# Editing a minibinder against a polyketide synthase thioesterase domain-containing protein

The target was a polyketide synthase thioesterase domain-containing protein from Streptomycetaceae.

Target sequence: MVNEGNGAPRDVVAFPGAGAFGGEFRALRGALPSGARLAALQYPGRAAAPPGPTSFEDLVTACAARICDRPGPPCVLLGHSFGAFVAYATASALQAAGTGVAALVVVGADAPDRVRPPVEAARSREATRAYLGGIGDDVLGQVPDDEWREIVVDTAWWDLVLLTAFPGPARVRLRCPVLAVRGRDDPITADDRMSAWAGTTVGGFASASLPGGHTDVLSSPEFLTRVSPLVTRSVVGTTGTTGATDAPGPAAEGPAPG

Starting minibinder: MTFRELVRELLEAFDDAQDRYFRSGNEDLFADFVRDFRDEAIALLRRAGVKNKKAYEILDADPDDFADVFDVEDRLKEVVRELAKDRR

Predicted structure:
């Protein structure tokens, strides 16, 4: 009877957004249970000038390799914005290689069959800078040092170039559950396009539109509450709602039971 | 070595140390992660001929003062800001 359904907490592999180095996951890290770890991936070739010949496919291969050699139970993959597409493609690659994925969490990114390639934003460094300034919660404005800000812009530019080559939905659907979250004030996502993430999995799907913008939704209590059960592997908290998709619009719930 | 090349090498040192820690599956190795990053970052600054004593002081930290990976990342950012002061 003792917590047999509650094994050791799962580790999280977090996939940063365009130009980000993982700091957006700080609140999530602080909310994880004891024993859980979070790795915020650093994509290869970051900060390089000039950029190397990295394809989206090579990026995914590198990310999958970092995860498939890890001992222990399957990880939760969690991707923000650009990182949501990298996390999704990585989950698909791991599944094809026979490596388990506990869940995929995607934040601030339209579904793979609804995303528009960011061709205009990726056209130049200056177009990327304008894009970053326009997505709300001002990623650039929270970077006080001019030199670090330029590193962020250059990094984001290459990330967006890679995203223009994103191949869209994989032919084989995921077996793991998918949780799709957007900030209610995020200017670049929409509820219907987020709900379309349901088509990526046969393992169960939920979506939510939560308080916050494109990035600061990651720090909201509502987000942290929804992620916690995926990390704790709680069976009691999830019985009776298998594979259910939330109705359109966010559930007006308090913190989920642990 | 240019400023941007040094920043890239520092980011790679952080990522490599974090990856070893993550792949170990062992949370008890967090202090080893901090030491691995610190030691490689200091070696990088020496190879780059950095003379800024403050940059080395920022890196020379007790692993027990760090709570998580983001404290280590904050230290990296602090070093980068300090090194930026040496540019023209």
């Amino acid at each position: 009877m003792v917590n047999e359904g509650n094994g050791a907490p799962r580790d999280v592999v977090a996939f940063p957004g365009a130009g980000a180095f993982g700091g957006e996951f700080r609140a999530l890290r602080g909310a994880l249970p004891s024993g859980a770890r979070l790795a915020a991936l650093q994509y290869p070739g970051r900060a390089a000038a000039p950029p190397g010949p990295t394809s989206f496919e090579d990026l995914v291969t590198a990310c999958a390799a970092r995860i498939c050699d890890r001992p222990g139970p399957p990880c939760v993959l969690l991707g923000h914005s650009f990182g949501a597409f990298v996390a999704y493609a990585t989950a698909s690659a791991l599944q094809a290689a026979g490596t388990g994925v506990a869940a995929l969490v995607v934040v601030g990114a339209d579904a793979p069959d609804r995303v528009r390639p960011p061709v205009e934003a990726a056209r130049s460094r200056e177009a990327t800078r304008a894009y970053l300034g326009g997505i709300g919660d001002d990623v650039l404005g929270q970077v006080p040092d001019d030199e670090w800000r330029e590193i962020v812009v250059d990094t984001a530019w290459w990330d967006l170039v890679l995203l223009t080559a994103f191949p869209g939905p994989a032919r084989v659907r995921l077996r793991c559950p998918v949780l799709a979250v957007r900030g209610r004030d995020d200017p670049i996502t929409a509820d219907d396009r987020m709900s379309a993430w349901a088509g990526t999995t046969v393992g169960g799907f939920a979506s939510a539109s939560l308080p916050g913008g494109h990035t600061d939704v990651l720090s909201s209590p509502e987000f942290l509450t929804r992620v916690s059960p995926l990390v704790t592997r709680s069976v009691v908290g999830t019985t009776g709602t298998t594979g259910a998709t939330d109705a359109p619009g966010p559930a007006a719930e308090g913190p989920a039971p642990g | 070595m240019t400023f941007r090349e040094l920043v890239r090498e520092l980011l790679e040192a952080f990522d490599d140390a974090q990856d070893r820690y993550f792949r170990s599956g062992n949370e008890d190795l967090f202090a080893d992660f901090v030491r691995d990053f610190r030691d490689e970052a200091i070696a990088l600054l020496r190879r780059a001929g950095v003379k800024n004593k403050k940059a080395y002081e920022i890196l020379d930290a007790d692993p027990d003062d760090f709570a998580d990976v983001f404290d280590v990342e904050d230290r990296l950012k602090e070093v980068v800001r300090e090194l930026a002061k040496d540019r023209r």

All structures and binding effects here were computed predictions, presumably reasonable guesses, and none was measured.

## Round 1: Phe70→Ala

With Phe70→Ala in place, predicted binding was weaker than for the starting design, which remained the parent sequence. The binder's Phe70, in helix 4, had rested against the target's Gly22, Gly23, Phe25, Arg26, Arg29 and Leu38. Alanine made only a backbone hydrogen bond to Arg26, probably too little to replace that packing.

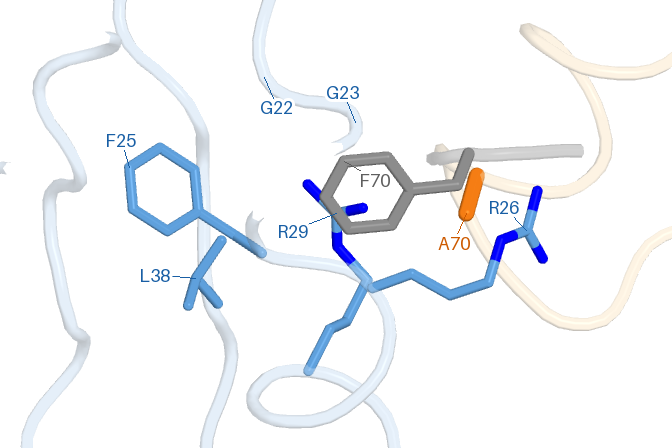
Phe70→Ala near the target's Phe25, Arg26, Arg29 and Leu38, with the old side chain gray, the new one orange and target residues blue. Dashes in these pictures mark polar contacts in a single prediction; the discussion ignores those that don't recur across predictions.

## Round 2: Arg4→Ile + Glu27→Lys + Arg87→Met

In the presence of these edits, modelled binding appeared diminished, and they were dropped. Ile4 still touched the target's Ile151 but lost arginine's salt bridge to Asp154, while Met87 gave up the bridge to Glu147. Lys27 put a positive charge beside the target's Arg37. Any of these electrostatic changes could have been responsible.

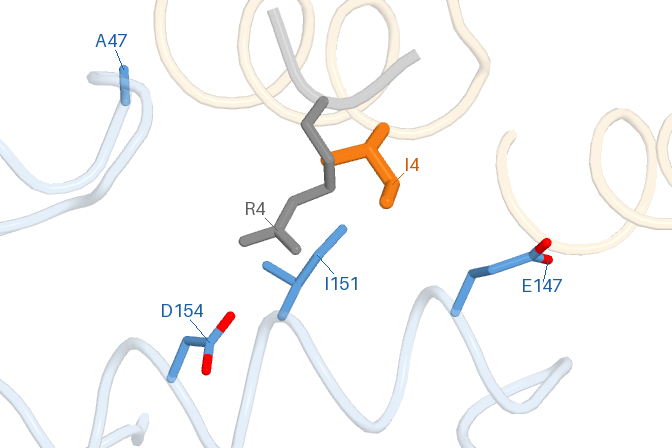
Arg4→Ile with the target's Ala47, Glu147, Ile151 and Asp154.

## Round 3: Asp19→Ser + Glu27→Gln + Asp74→Phe

According to the structural model, this combination decreased binding, so the parent sequence stayed. Ser19 traded a salt bridge with the target's Arg66 for a hydrogen bond, Gln27 lay against Gly35 and Arg37, and Phe74 only grazed Arg26, aspartate's former salt-bridge partner. Removing acids opposite arginines was a plausible shared cause.

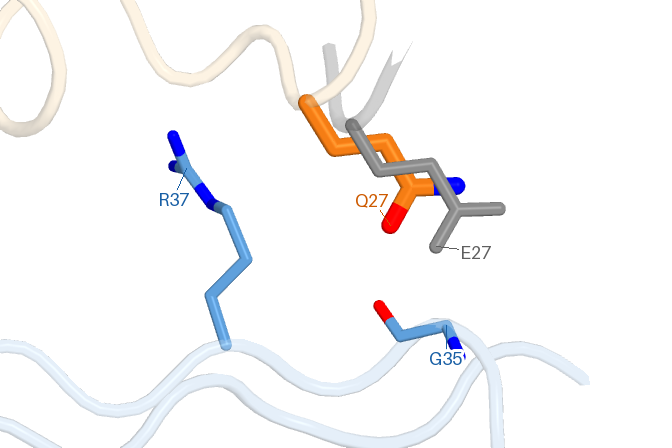
Glu27→Gln with the target's Gly35 and Arg37.

## Round 4: Asp68→Asn

With Asp68→Asn in place, predicted binding was about the same as for the parent sequence, and the edit was not kept. Both versions of this binder loop residue leaned on the target's Arg29 without a salt bridge, suggesting that the charge contributed little.

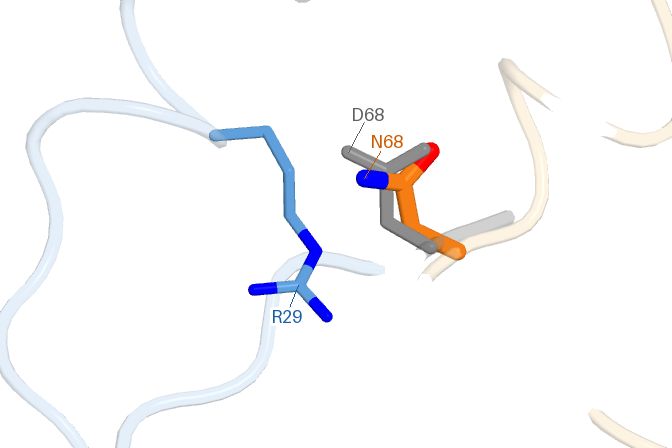
Asp68→Asn beside the target's Arg29.

## Round 5: Glu27→Asp + Asp68→Asn + Phe70→Tyr

In the presence of these edits, computed binding appeared greatly diminished, and they were discarded. Asp27 gained a salt bridge to the target's Arg37, but Asn68 lost steady contact, and Tyr70 retained only Arg26 and Arg29 from phenylalanine's broad footprint. Asn68 alone had been neutral, which pointed toward the other edits or the combination.

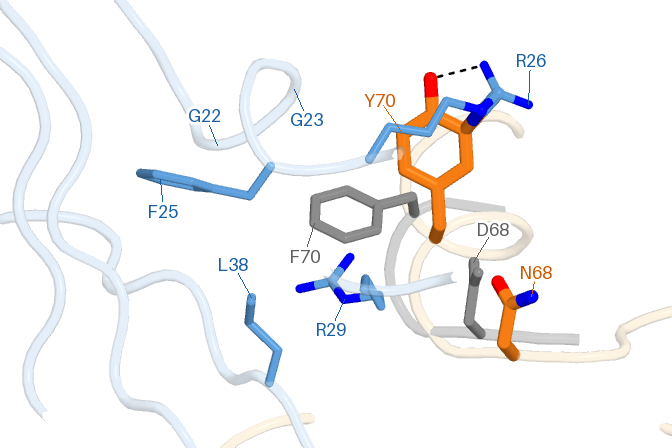
Phe70→Tyr and Asp68→Asn near the target's Phe25, Arg26, Arg29 and Leu38.

## Round 6: Ser24→Asp

According to the model, Ser24→Asp decreased binding, and serine was retained. At the end of the binder's helix 1, it had only brushed the target's Arg37 and Pro71, and aspartate made no lasting contact. So small a difference did not explain the decline.

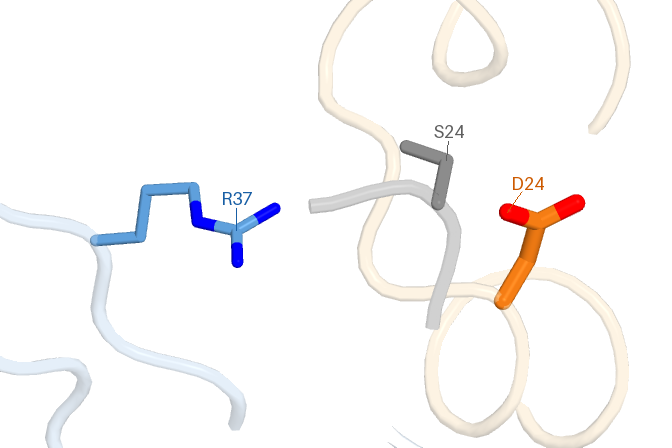
Ser24→Asp with the target's Arg37.

## Round 7: Phe3→Arg

With Phe3→Arg in place, predicted binding was stronger, and this design became the parent sequence. Phenylalanine, near the start of helix 1, had merely rested on the target's Glu147. Arginine preserved that packing and formed salt bridges with Asp145 and Glu147. Matching this acidic patch apparently outweighed the loss of the binder's Arg87 bridge to Glu147.

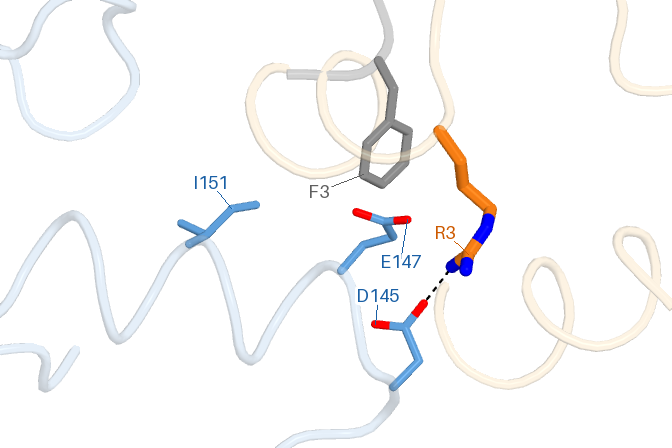
Phe3→Arg with the target's Asp145, Glu147 and Ile151.

## Round 8: Arg23→Ile

In the presence of Arg23→Ile, modelled binding appeared unaffected, and the parent sequence stood. Arginine had lain against the target's Arg66, whereas isoleucine only skimmed that residue and its neighbours. Packing between like charges may have been worth little.

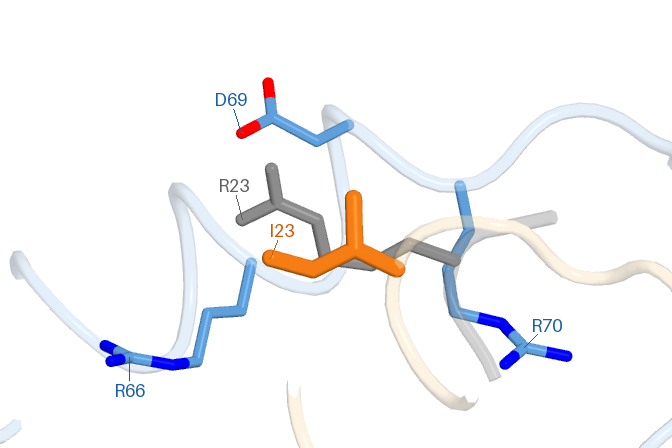
Arg23→Ile with the target's Arg66, Asp69 and Arg70.

## Round 9: Phe22→Ala + Gly25→Ala + Phe70→Asn

According to the model, these edits left binding essentially unchanged, and none was carried forward. Ala22 lost phenylalanine's packing on the target's Val13, Ile67 and Arg70 but added a backbone hydrogen bond to Arg37, and Ala25 settled against Pro71. Asn70 exchanged much of the ring's packing for hydrogen bonds to Arg29 and the Arg26 backbone. Polar contacts may have compensated for the missing rings.

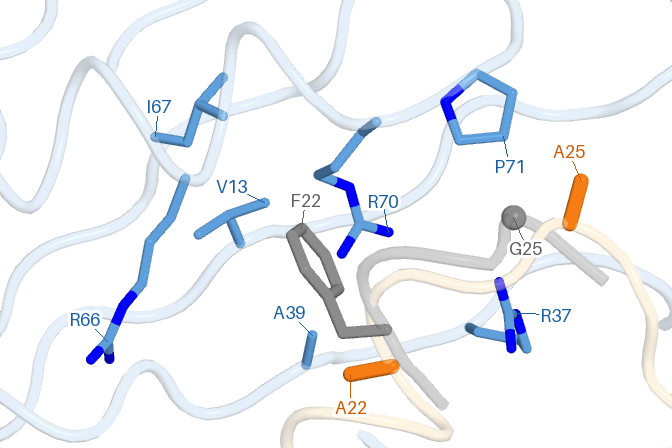
Phe22→Ala and Gly25→Ala near the target's Val13, Arg37, Ala39, Ile67, Arg70 and Pro71.

## Round 10: Phe22→Asn

With Phe22→Asn in place, predicted binding was stronger, giving a new parent sequence. Asparagine shed the ring's packing on the target's Val13, Ile67 and Arg70, kept contact with Ala39, and hydrogen-bonded to the backbone of Ala40. An amide can satisfy a strand's exposed backbone groups, which probably mattered more here than bulk.

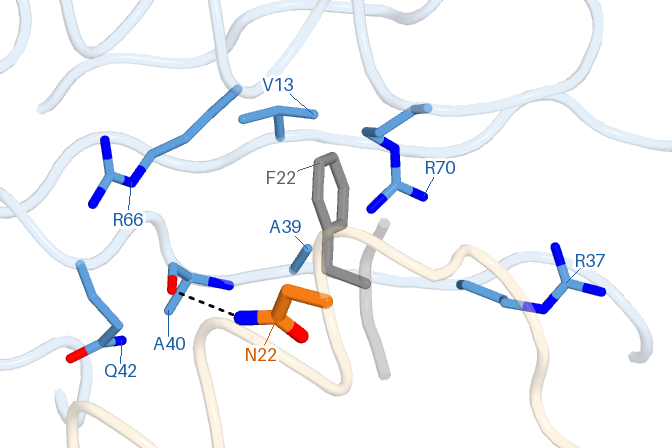
Phe22→Asn near the target's Val13, Ala39, Ala40 and Arg70.

## Round 11: Arg8→Val

In the presence of Arg8→Val, computed binding appeared diminished, so arginine stayed. From helix 1, it had hydrogen-bonded to the backbone of the target's Ala47 and formed a salt bridge with Asp154. Valine offered only packing on Ala47 and Ile151. The binder's Arg4 took over Asp154 but abandoned its bridge to Glu147, suggesting that one arginine could not serve both acids.

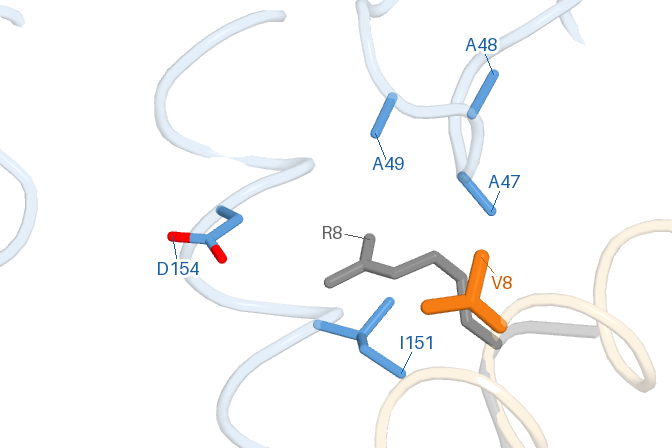
Arg8→Val with the target's Ala47, Ala48, Ala49, Ile151 and Asp154.

## Round 12: Glu73→Gln

According to the model, Glu73→Gln made no real difference to binding, and it was set aside. Glutamate, in helix 4, had hardly reached the target's Gly23. Glutamine hydrogen-bonded to the backbone of Phe21, a reminder that an added bond need not bring a net gain.

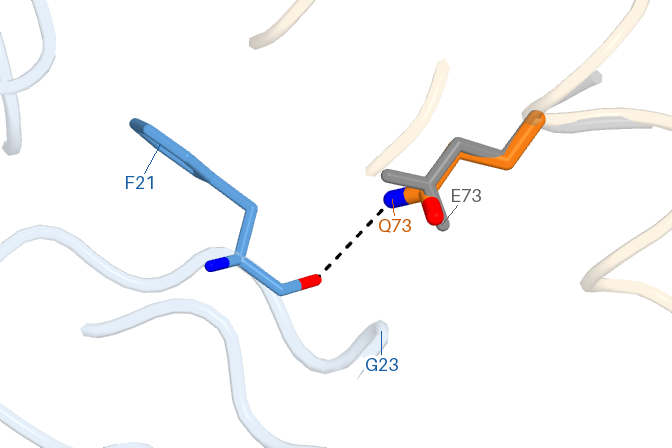
Glu73→Gln with the target's Phe21 and Gly23.

## Round 13: Arg8→Ile

With Arg8→Ile in place, predicted binding was weaker than for the parent sequence, which was kept. Like valine, isoleucine touched the target's Ala47 and Ile151 without arginine's polar bonds, and the binder's Arg4 again switched from Glu147 to Asp154. The position seemed to need reach and charge, which a slightly larger hydrophobic group could not supply.

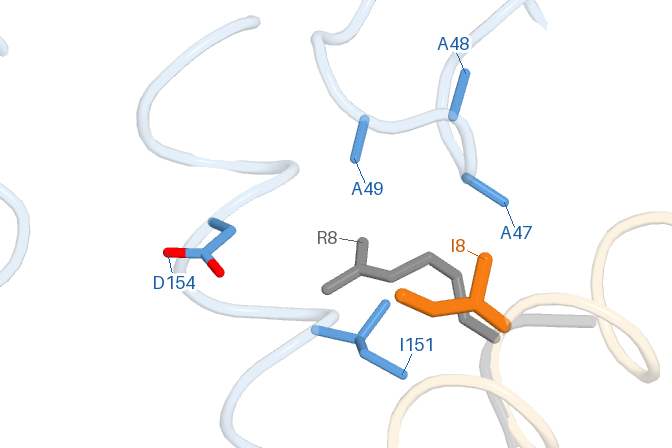
Arg8→Ile with the target's Ala47, Ala48, Ala49, Ile151 and Asp154.

## Round 14: Asp19→Pro

In the presence of Asp19→Pro, modelled binding appeared diminished, and the edit was dropped. Proline lost aspartate's packing on the target's Gln42 and its salt bridge to Arg66, while the binder's Arg23 lost its bridge to Asp69. The missing charge fitted round 3, although proline, lacking a backbone amide hydrogen, might also have disturbed helix 1.

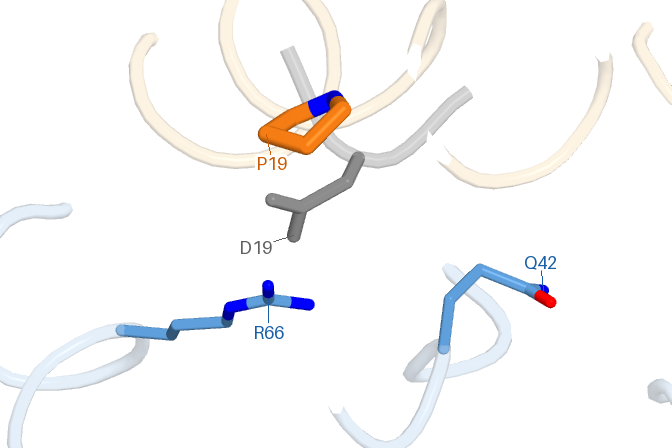
Asp19→Pro with the target's Gln42 and Arg66.

## Round 15: Leu11→Ile + Asp15→Leu + Phe70→Asp

According to the model, these edits increased binding, and all entered the parent sequence. Ile11 added the target's Phe21 to existing contacts with Trp148 and Ile151. Leu15 extended aspartate's packing on Phe21 to Gln42 and Arg46. Asp70 gave up Gly23 and Phe25 but formed a salt bridge with Arg29. Fuller hydrophobic packing and charge pairing were both plausible contributors, and no edit was isolated.

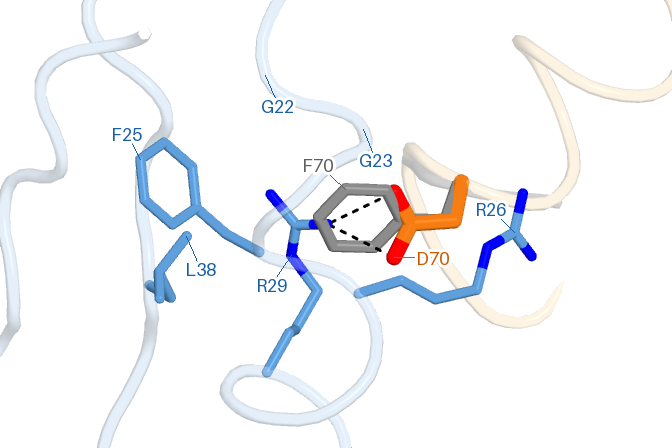
Phe70→Asp near the target's Gly23, Phe25, Arg26 and Arg29.

## Round 16: Asp70→Tyr

With Asp70→Tyr in place, predicted binding was about the same, so aspartate stayed. Tyrosine lost the salt bridge to the target's Arg29 but packed against Gly23, Arg26 and Arg29 and hydrogen-bonded to the Gly22 backbone. The binder's Asp71 also gained a bridge to Arg26. These gains apparently balanced the loss, and the contrast with round 5 suggested that tyrosine's effect depended on the surrounding sequence.

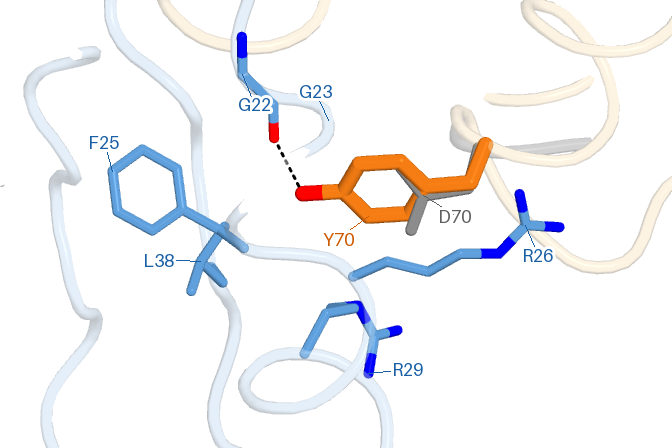
Asp70→Tyr near the target's Gly22, Gly23, Arg26 and Arg29.

## Round 17: Arg3→Ile + Arg4→Asn + Lys77→Tyr

In the presence of these edits, computed binding appeared diminished, and they were not adopted. Ile3 lost the salt bridges to the target's Asp145 and Glu147, and Asn4 replaced its Glu147 bridge with a hydrogen bond. Tyr77 still lay on Pro144 and Trp148 but lacked lysine's hydrogen bond to the Gln142 backbone. Removing positive charge near the acidic patch was a likely cause, consistent with round 7.

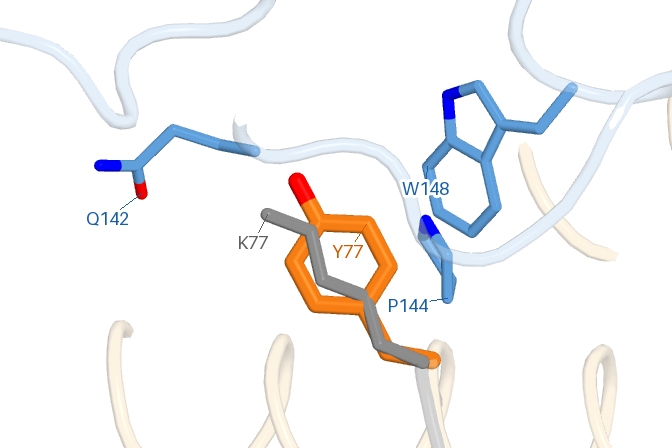
Lys77→Tyr with the target's Gln142, Pro144 and Trp148.

## The final design

The best design came from round 15 and carried Phe3→Arg + Leu11→Ile + Asp15→Leu + Phe22→Asn + Phe70→Asp. It was predicted to bind far better than the start, with a confidently modelled interface.

Final sequence: MTRRELVRELIEAFLDAQDRYNRSGNEDLFADFVRDFRDEAIALLRRAGVKNKKAYEILDADPDDFADVDDVEDRLKEVVRELAKDRR

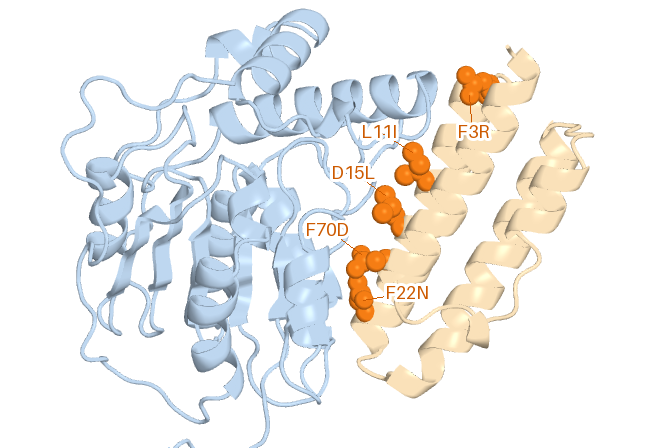
The final complex, with the target pale blue, the binder pale orange and side chains differing from the start shown as orange spheres.

## What this target wants from a binder

The predictions favored arginines at binder positions 3, 4 and 8, facing the target's Asp145, Glu147 and Asp154, with the clearest evidence at 3 and 8. Beside them, the binder's hydrophobic Val7, Ile11, Leu15, Leu76 and Val80 covered a surface that included the target's Phe21, Trp148 and Ile151, though none was tested alone.

Farther along, the predictions favored a small amide at binder position 22 for the target's Ala40 backbone, and retaining acids at 19, 27 and 74 opposite Arg66, Arg37 and Arg26, largely on the evidence of combined edits. Position 70 accepted aspartate or tyrosine in the final background, while 23, 68 and 73 tolerated the single substitutions tried.

The predictions argued against branched hydrophobic residues at binder position 8, proline at 19, aspartate at 24 and alanine at 70, and more generally against removing charges that paired with the target without supplying contacts in their place.